The target is a DUF4259 domain-containing protein from Embleya, and its binding site poses a mixed chemical problem. Target helices offer a greasy surface of alanines, valines and leucines, broadened by W116 and W125. Around it lie acidic residues, including E118, E138 and E142, and loops carrying F9, D12 and T71. A binder has to bury oil against oil without crowding, and still answer the charges at the rim.

Target sequence: MGSWGVGPFDNDMATDFVRDLDNSPGSERIVMIERALEASADPSEGFLDHDEAAVAVAAAAIIAASLPGGTPFQVAFEPGSLTGEGLESIPTTVPQLAARALERVIAEDSELDTLWAETNEHEAWRTSVRMLRDSLTEAANEGA

The starting binder is a 90-residue minibinder. Its helix 2 supplies most of the contacts, with helix 1 contributing a few more.

Starting binder sequence: DEEEEEEEEDEELEEKIARLREMIKEEFEEVKEAMEEYEEAEEEEDDDDDEEERAELRAALINALAVLVILMTLLVVLKARLRRRRRASG

This is the structural model for those sequences.
């Protein structure tokens, strides 16, 4: 009957981040997202561990889904569906910040990218992230 | 007892990984379809009404890409956890 908690989302920082957003007032959500993206985008730290990168990826995905014309990004991963509360008006700098965070996620100092480098799928991973980054950059340039 | 519990935990991780691979394969197809529709709309730029269609198709592509990237992120983290557990038990 019920969920046995065996889904892919019940054991990582990205899932905890999305749950924290869902439980937060809408007025606080964009700030939480900005902090997650800034933690990844700041090159002064040098090393980006895979938990921080995973949180940044989740934050970028939520921003991508919240842009004009986007579909609410709630259901494929998380039973507690994140609503669009607080994300109806995304500051114009946030998609650019998300794109910069994604650049760090695939940089050589990224632990997450290093994990992919040990696989045969490293180029597919980087290509997918770059496509998402480019799409966010296009949205930011349109001033939406 | 301890060996049996470790084997069960490894099997759970492998099941999660297998499920993620299946979801990723499906999402790759969603991205491919969204990309093809978006590229077709770009080629039809002569119609002014196509601007709204292109925006909708771009949003669908972005959503599919975001899902794909998240699924791949979870996959590689779980694979790394499984590898570490096997080294710790070896």
């Amino acid at each position: 009957m019920g969920s046995w908690g065996v889904g892919p989302f019940d054991n990582d920082m990205a899932t905890d981040f999305v749950r924290d957003l869902d439980n937060s007032p809408g007025s606080e959500r964009i700030v939480m997202i900005e902090r997650a993206l800034e933690a990844s985008a700041d090159p002064s730290e040098g090393f980006l561990d895979h938990d921080e990168a995973a949180v940044a990826v989740a934050a970028a995905a939520i921003i991508a889904a919240s842009l004009p014309g986007g579909t609410p990004f709630q259901v494929a991963f998380e039973p507690g569906s994140l609503t669009g509360e607080g994300l109806e008006s995304i500051p114009t700098t946030v998609p650019q910040l998300a794109a910069r965070a994604l650049e760090r996620v695939i940089a050589e100092d990224s632990e997450l990218d290093t994990l992919w480098a040990e696989t045969n799928e490293h180029e597919a991973w980087r290509t997918s992230v770059r496509m998402l980054r480019d799409s966010l950059t296009e949205a930011a340039n349109e001033g939406a | 007892d301890e060996e049996e519990e470790e084997e069960e935990e490894d099997e759970e991780l492998e099941e999660k990984i297998a499920r993620l691979r299946e979801m990723i394969k499906e999402e790759f197809e969603e991205v491919k379809e969204a990309m093809e529709e978006y590229e077709e709309a770009e080629e039809e730029e002569d119609d002014d009404d196509d601007e709204e269609e292109r925006a909708e198709l771009r949003a669908a592509l972005i959503n599919a890409l975001a899902v794909l990237v998240i699924l791949m992120t979870l996959l590689v983290v779980l694979k790394a956890r499984l590898r570490r557990r096997r080294r710790a038990s070896g």

Every structure and every binding outcome here is computed; none has been measured. Each mutant is compared with the incumbent, the best design so far.

## Trial 1: T73→L

T73 sits on binder helix 2, against the target's A54 and L112. The swap trades a small, partly polar side chain for a larger, fully greasy one. Here's the takeaway for T73→L: predicted binding holds about steady, so the incumbent stays. L73 also reaches the target's V57 and W125, but binder V69 loses its own contact with V57. The gain and loss may roughly cancel.

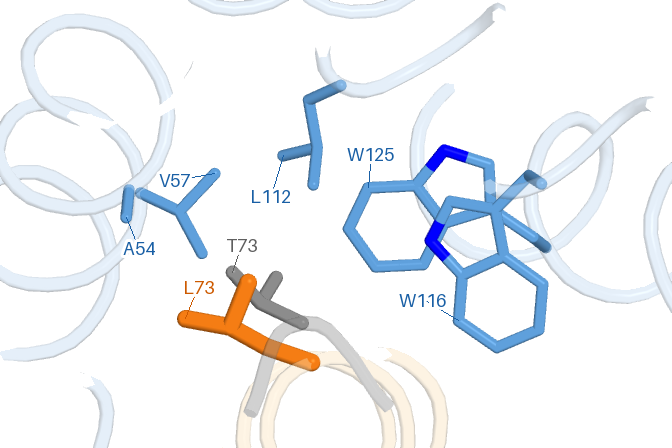
The T73→L swap beside target residues A54, V57, L112, W116 and W125, with the old side chain gray, the new one orange and the target blue. Each close-up shows one of several predicted models, with close polar atoms joined by dashes; only those that persist from model to model count as bonds in the text.

## Trial 2: R19→F, A66→L, K79→R

R19, on helix 1, has no lasting contact with the target. On helix 2, A66 rests against the target's A61, and K79 only grazes T119 and E121. Against the target, the triple mutant is predicted to perform far worse than the incumbent, which stays. The model gives no reliable placement for the new side chains, so contacts cannot explain the drop or divide the blame.

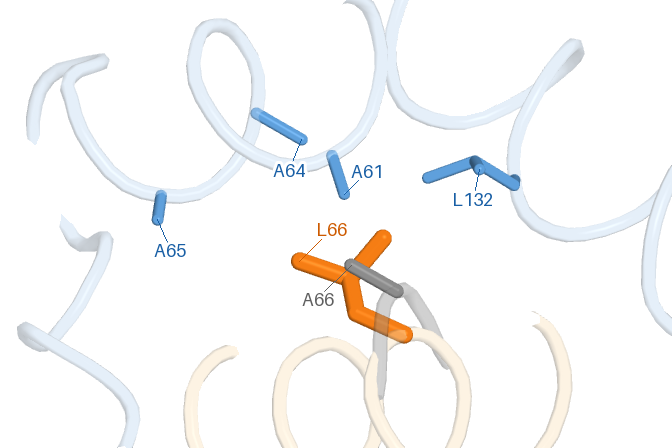
The A66→L swap beside target residues A61, A64, A65 and L132.

## Trial 3: V31→I, R58→Y, I70→D

V31, on helix 1, lightly brushes the target's M131. On helix 2, R58 forms salt bridges with the target's E138 and E142, while I70 lies among A58, A61, F73 and F77. For binding to the target, this combination is predicted to be strongly detrimental, and the incumbent stays. No trustworthy pose emerges. Two swaps look costly on paper: Y58 gives up a positive charge facing acids, and D70 brings a negative charge to a greasy patch. The trial cannot separate them.

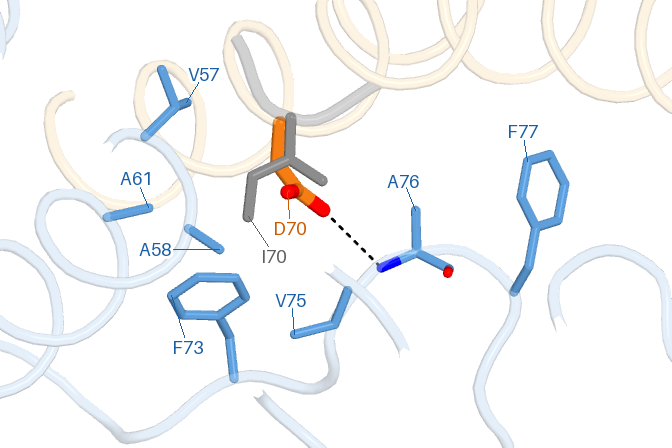
The I70→D swap beside target residues V57, A58, A61, F73, V75, A76 and F77.

## Trial 4: L20→V

L20 sits on helix 1, against the target's P8. Valine is also greasy, but shorter. Here's the takeaway for L20→V: binding is predicted to hold about steady, and the incumbent stays. V20 now only skims P8, and binder R21 loses its salt bridge with the target's E121. Perhaps neither contact contributes much.

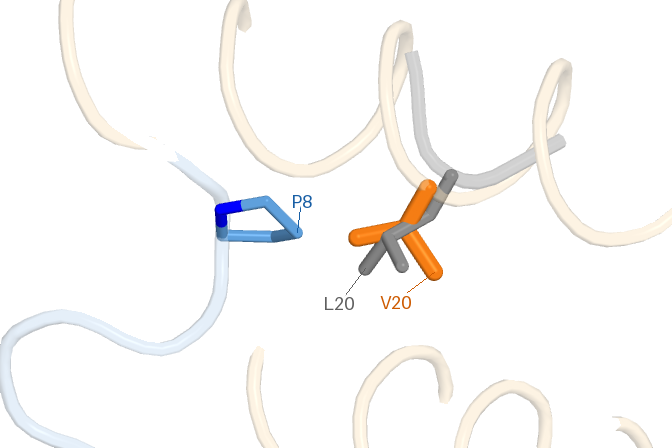
The L20→V swap beside target residue P8.

## Trial 5: M35→L

M35, on helix 1, presses against the target's M131. Leucine keeps the greasy character in a more compact shape. Against the target, the M35→L mutant is predicted to perform on par with the incumbent, which stays. L35 meets M131 only lightly, and the R21 salt bridge with E121 goes. Meanwhile, binder A66 gains the target's L132 and binder I70 gains V57, which may compensate.

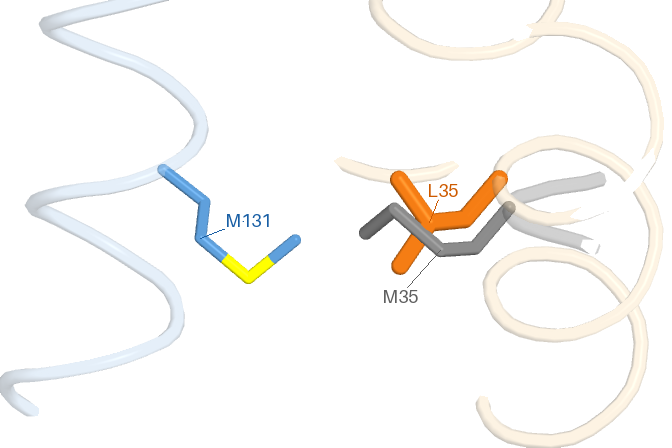
The M35→L swap beside target residue M131.

## Trial 6: A66→P, L68→M, L74→N

All three positions are on helix 2. A66 rests against the target's A61, L68 grazes S128, and L74 covers P8 and F9. For binding to the target, the combination is predicted to be strongly detrimental; the incumbent stays. The pose is too uncertain to read contacts from. Proline tends to disrupt a helix, and N74 puts a polar group beside greasy neighbors, but either could be the main fault.

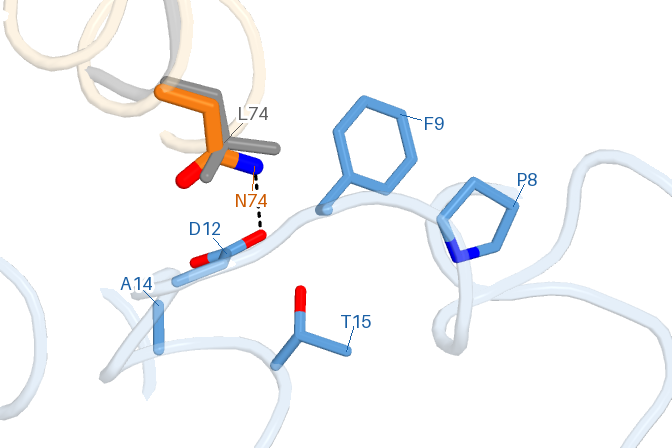
The L74→N swap beside target residues P8, F9, D12, A14 and T15.

## Trial 7: A66→L, V76→P, L78→F

Again the swaps fall on helix 2. A66 touches the target's A61, V76 sits against L115 and W116, and L78 makes no lasting contact. Here's the takeaway for this trio: predicted binding deteriorates sharply, and the incumbent stays. The mutant has no dependable modelled pose. Proline at 76, inside the helix, is a plausible culprit, though not an isolated one.

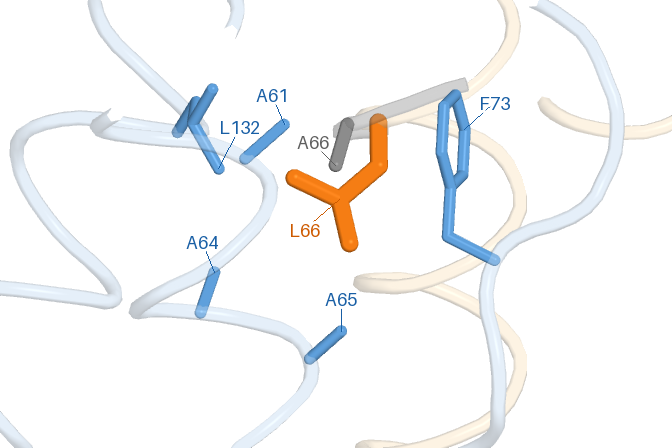
The A66→L swap beside target residues A61, A64, A65, F73 and L132.

## Trial 8: A66→V

This swap tests position 66 by itself, exchanging the alanine that touches the target's A61 for a modestly larger greasy residue. Against the target, the A66→V mutant is predicted to perform worse than the incumbent, which stays. V66 still touches A61, but binder V69 loses the target's V57 and W125, and R21 loses E121. The likely reason is size: the extra bulk may disturb the packing nearby.

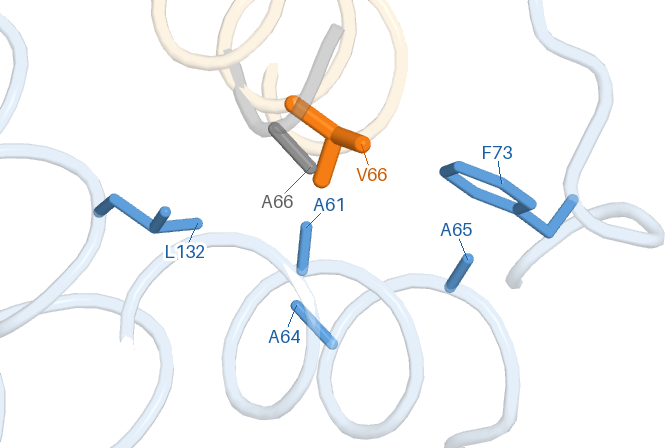
The A66→V swap beside target residues A61, A64, A65, F73 and L132.

## Trial 9: V76→M

V76, on helix 2, lies against the target's L115 and W116. Methionine is longer, more flexible and still greasy. For binding to the target, V76→M is predicted to be beneficial, and this mutant becomes the incumbent. M76 keeps both contacts and adds L112, while binder T73 gains V57. The R21 salt bridge with E121 and V69's contact with W125 disappear. The longer side chain probably covers more of the greasy surface.

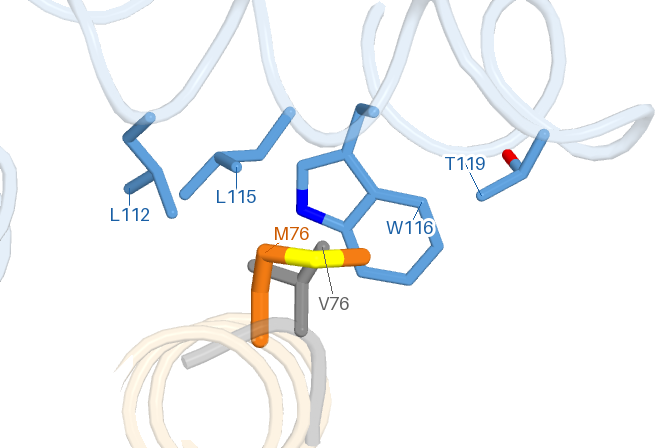
The V76→M swap beside target residues L112, L115, W116 and T119.

## Trial 10: L20→E, I70→L, M76→N

In the new incumbent, helix 1's L20 touches the target's F9. On helix 2, I70 meets V57, A61 and F77, and M76 covers L112, L115 and W116. Here's the takeaway for the three swaps: binding is predicted to deteriorate sharply, and the incumbent stays. The binder shifts on the target. E20 loses F9, L70 exchanges A61 and F77 for A58 and F73, and N76 keeps its three neighbors. Elsewhere, binder V77 loses H50. Placing polar groups at two greasy contacts may hurt, but the swaps are not separated.

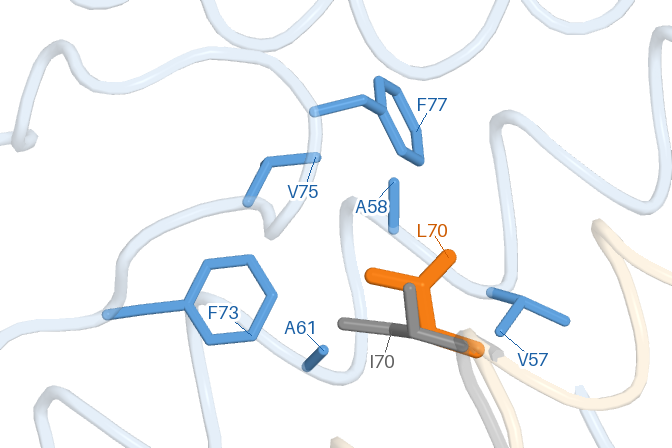
The I70→L swap beside target residues V57, A58, A61, F73, V75 and F77.

## Trial 11: L74→P

L74, on helix 2, sits against the target's F9. Here proline arrives alone. Against the target, the L74→P mutant is predicted to perform far worse than the incumbent, which stays. P74 still touches F9 and adds D12, yet binder V69 loses V129 and T73 loses V57. Proline fits poorly within a helix, so the damage probably comes from the disturbed helix rather than from a missing contact at 74.

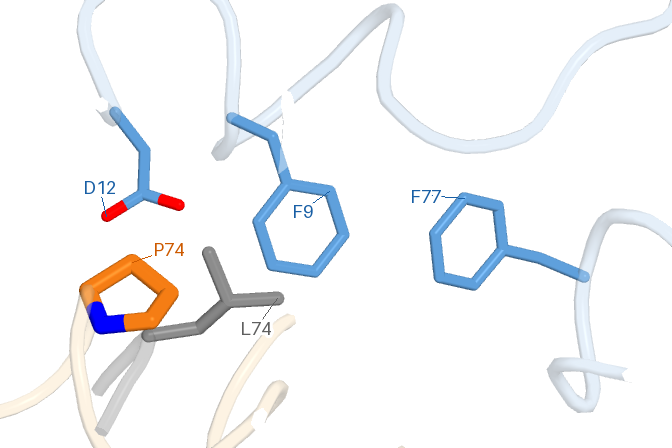
The L74→P swap beside target residues F9, D12 and F77.

## Trial 12: N63→S, M76→W, A80→M

On helix 2, N63 hydrogen-bonds to the target's T71, including its backbone. M76 covers L112, L115 and W116, and A80 rests against H50. For binding to the target, this set is predicted to be strongly detrimental; the incumbent stays. No pose is firm enough to interpret. Two of the swaps add considerable bulk, which may not fit, but S63 is also a suspect.

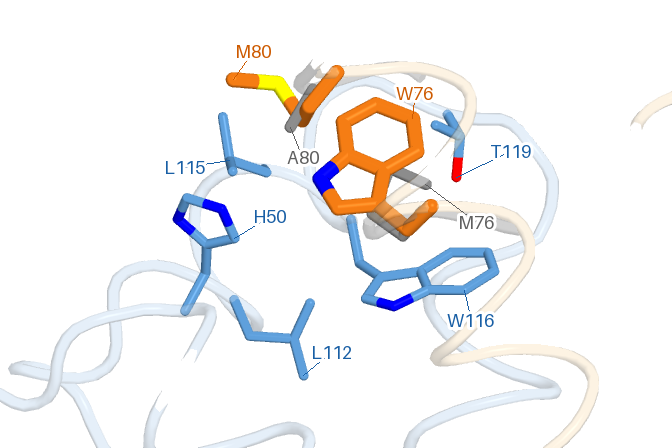
The M76→W and A80→M swaps beside target residues H50, L112, L115, W116 and T119.

## Trial 13: N63→T, V69→K, R81→N

N63 holds the same hydrogen bonds to T71. Also on helix 2, V69 sits among the target's V57, S128, V129 and L132, and R81 pairs with D12 and hydrogen-bonds to the backbone of N11. Here's the takeaway for this trio: predicted binding deteriorates sharply, and the incumbent stays. The modelled pose is again unreliable. K69 brings charge to a mostly greasy patch and N81 removes a charge facing D12, so several causes are possible.

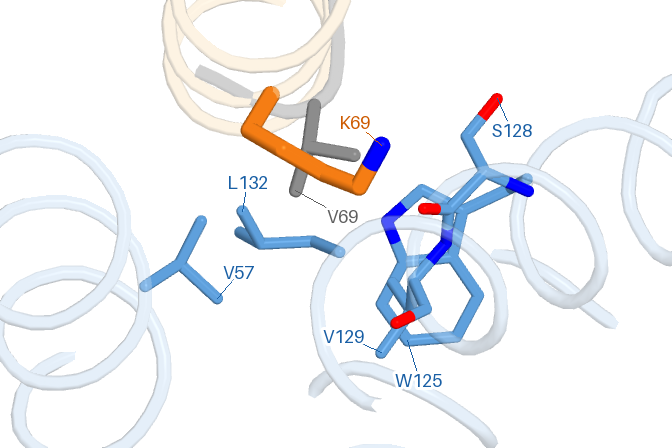
The V69→K swap beside target residues V57, W125, S128, V129 and L132.

## Trial 14: E12→Q, R58→K, I70→V

E12, on helix 1, makes no lasting contact. On helix 2, R58 pairs with the target's E138, and I70 touches V57, A61 and F77. Against the target, the triple mutant is predicted to perform better than the incumbent, so all three swaps are carried forward. K58 forms salt bridges with both E138 and E142, while V70 only lightly touches V57 and A61. Keeping a positive charge opposite two acids may help, but the credit belongs to the set.

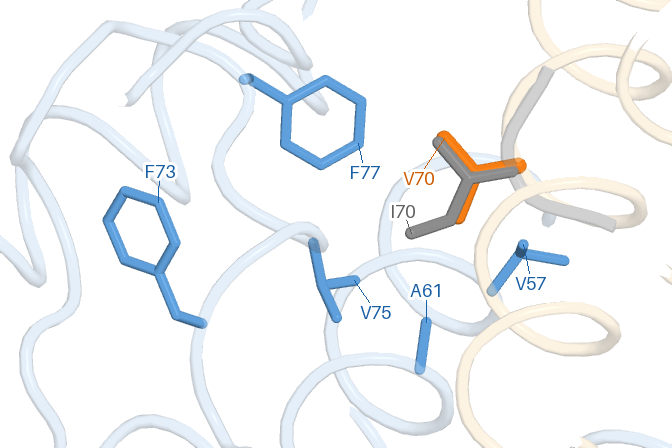
The I70→V swap beside target residues V57, A61, F73, V75 and F77.

## Trial 15: I62→T

I62, on helix 2, lies against the target's A64 and S135. Threonine is smaller and carries a hydroxyl. For binding to the target, I62→T is predicted to be about neutral, and the incumbent stays. T62 hydrogen-bonds to S135 but loses A64. A polar contact may be standing in for a greasy one.

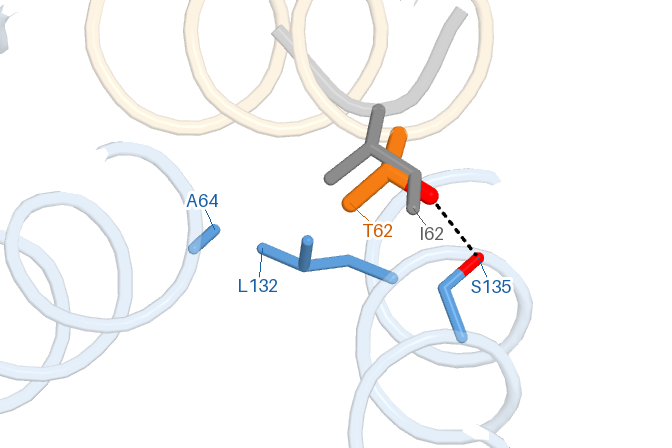
The I62→T swap beside target residues A64, L132 and S135.

## Trial 16: K16→R

K16, on helix 1, has no lasting target contact in the incumbent. Arginine keeps the positive charge on a larger head group. Here's the takeaway for K16→R: binding is predicted to hold about steady, and the incumbent stays. R16 now rests against the target's F9, a contact that seems to add little.

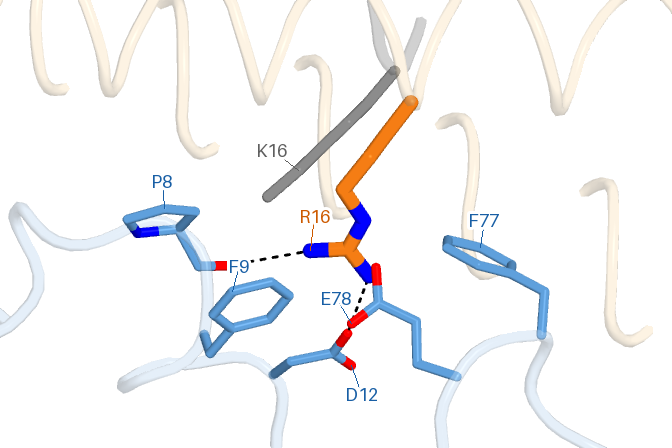
The K16→R swap beside target residues P8, F9, D12, F77 and E78.

## Trial 17: E27→L, L68→Q, L71→Q

Helix 1's E27 and helix 2's L71 make no lasting contact, while L68, also on helix 2, grazes the target's S128. Against the target, the triple mutant is predicted to perform on par with the incumbent, which stays. Q68 hydrogen-bonds to S128, and binder F28 gains A124. L27 and Q71 still touch nothing steadily. The new polar contact brings no clear net benefit in this combination.

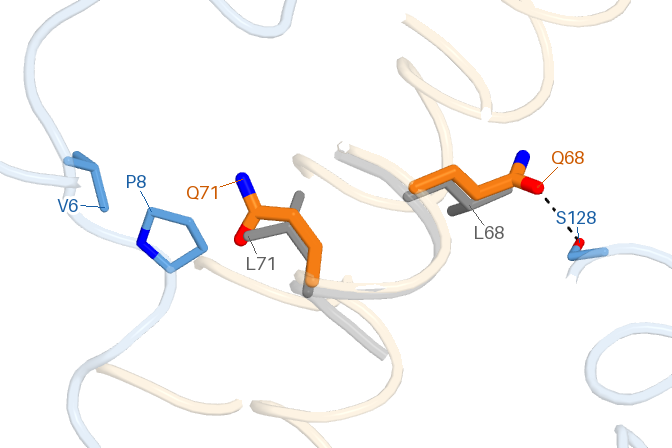
The L68→Q and L71→Q swaps beside target residues V6, P8 and S128.

## Trial 18: E27→D, V67→I, M76→R

E27 and helix 2's V67 lack lasting contacts; M76 covers the target's L112, L115 and W116. For binding to the target, this combination is predicted to be strongly detrimental, and the incumbent stays. Yet R76 keeps those neighbors, adds T119, pairs with E118 and hydrogen-bonds to the backbone of L115. I67 gains F73, while binder M35 loses M131. The contacts do not explain so large a drop; burying a charge in greasy surroundings is one possible cost.

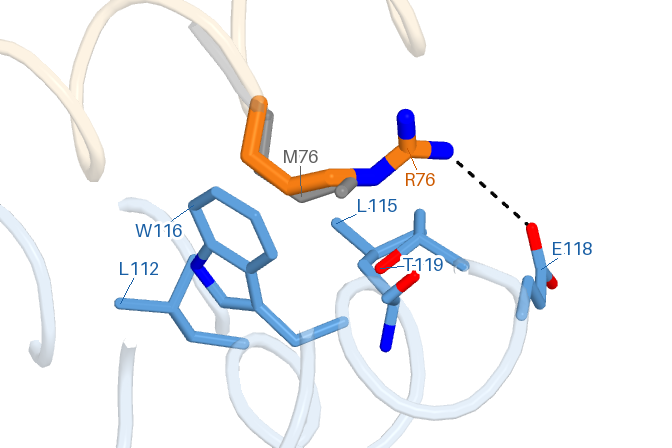
The M76→R swap beside target residues L112, L115, W116, E118 and T119.

## What this target wants

The best design is the trial 14 mutant, which carries V76→M, E12→Q, R58→K and I70→V. It is predicted to bind far better than the starting binder.

Final binder sequence: DEEEEEEEEDEQLEEKIARLREMIKEEFEEVKEAMEEYEEAEEEEDDDDDEEERAELKAALINALAVLVVLMTLLMVLKARLRRRRRASG

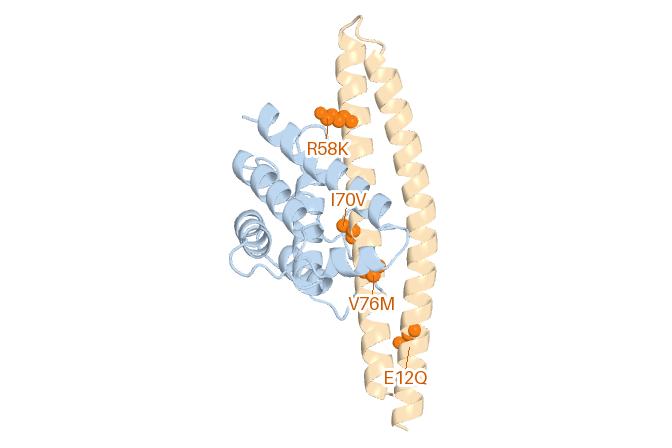
The whole final complex, with the target pale blue, the binder pale orange and the side chains that differ from the start shown as orange spheres.

The predictions favor a largely greasy helix 2 with charges at its edges. Position 76 is the clearest lesson: methionine, tested alone, improves on valine against L112, L115 and W116. Asparagine, tryptophan, arginine and proline there all appear in far weaker mutants, though always alongside other swaps. Position 66 favors small alanine beside the target's A61. Valine alone is worse, and the leucine and proline combinations fare badly too.

Position 74 favors leucine near F9 and F77, and proline alone is strongly disfavored. At 58, a positive charge suits E138 and E142; lysine belongs to an improved set, tyrosine to a much weaker one. Valine at 70 shares that improved set, while aspartate and leucine there appear only in losing combinations. It is prudent to keep N63 near T71, V69 in its greasy patch and R81 near D12, although no swap at these positions is tested alone.

Other positions look tolerant: 16, 20, 35, 62 and 73 each accept a conservative or modest swap with little predicted change. The R21 salt bridge with E121 also seems dispensable, since it vanishes even in an improved mutant. Above all, the predictions advise against counting contacts alone: R76 and P74 both gain some, in mutants that fall far behind.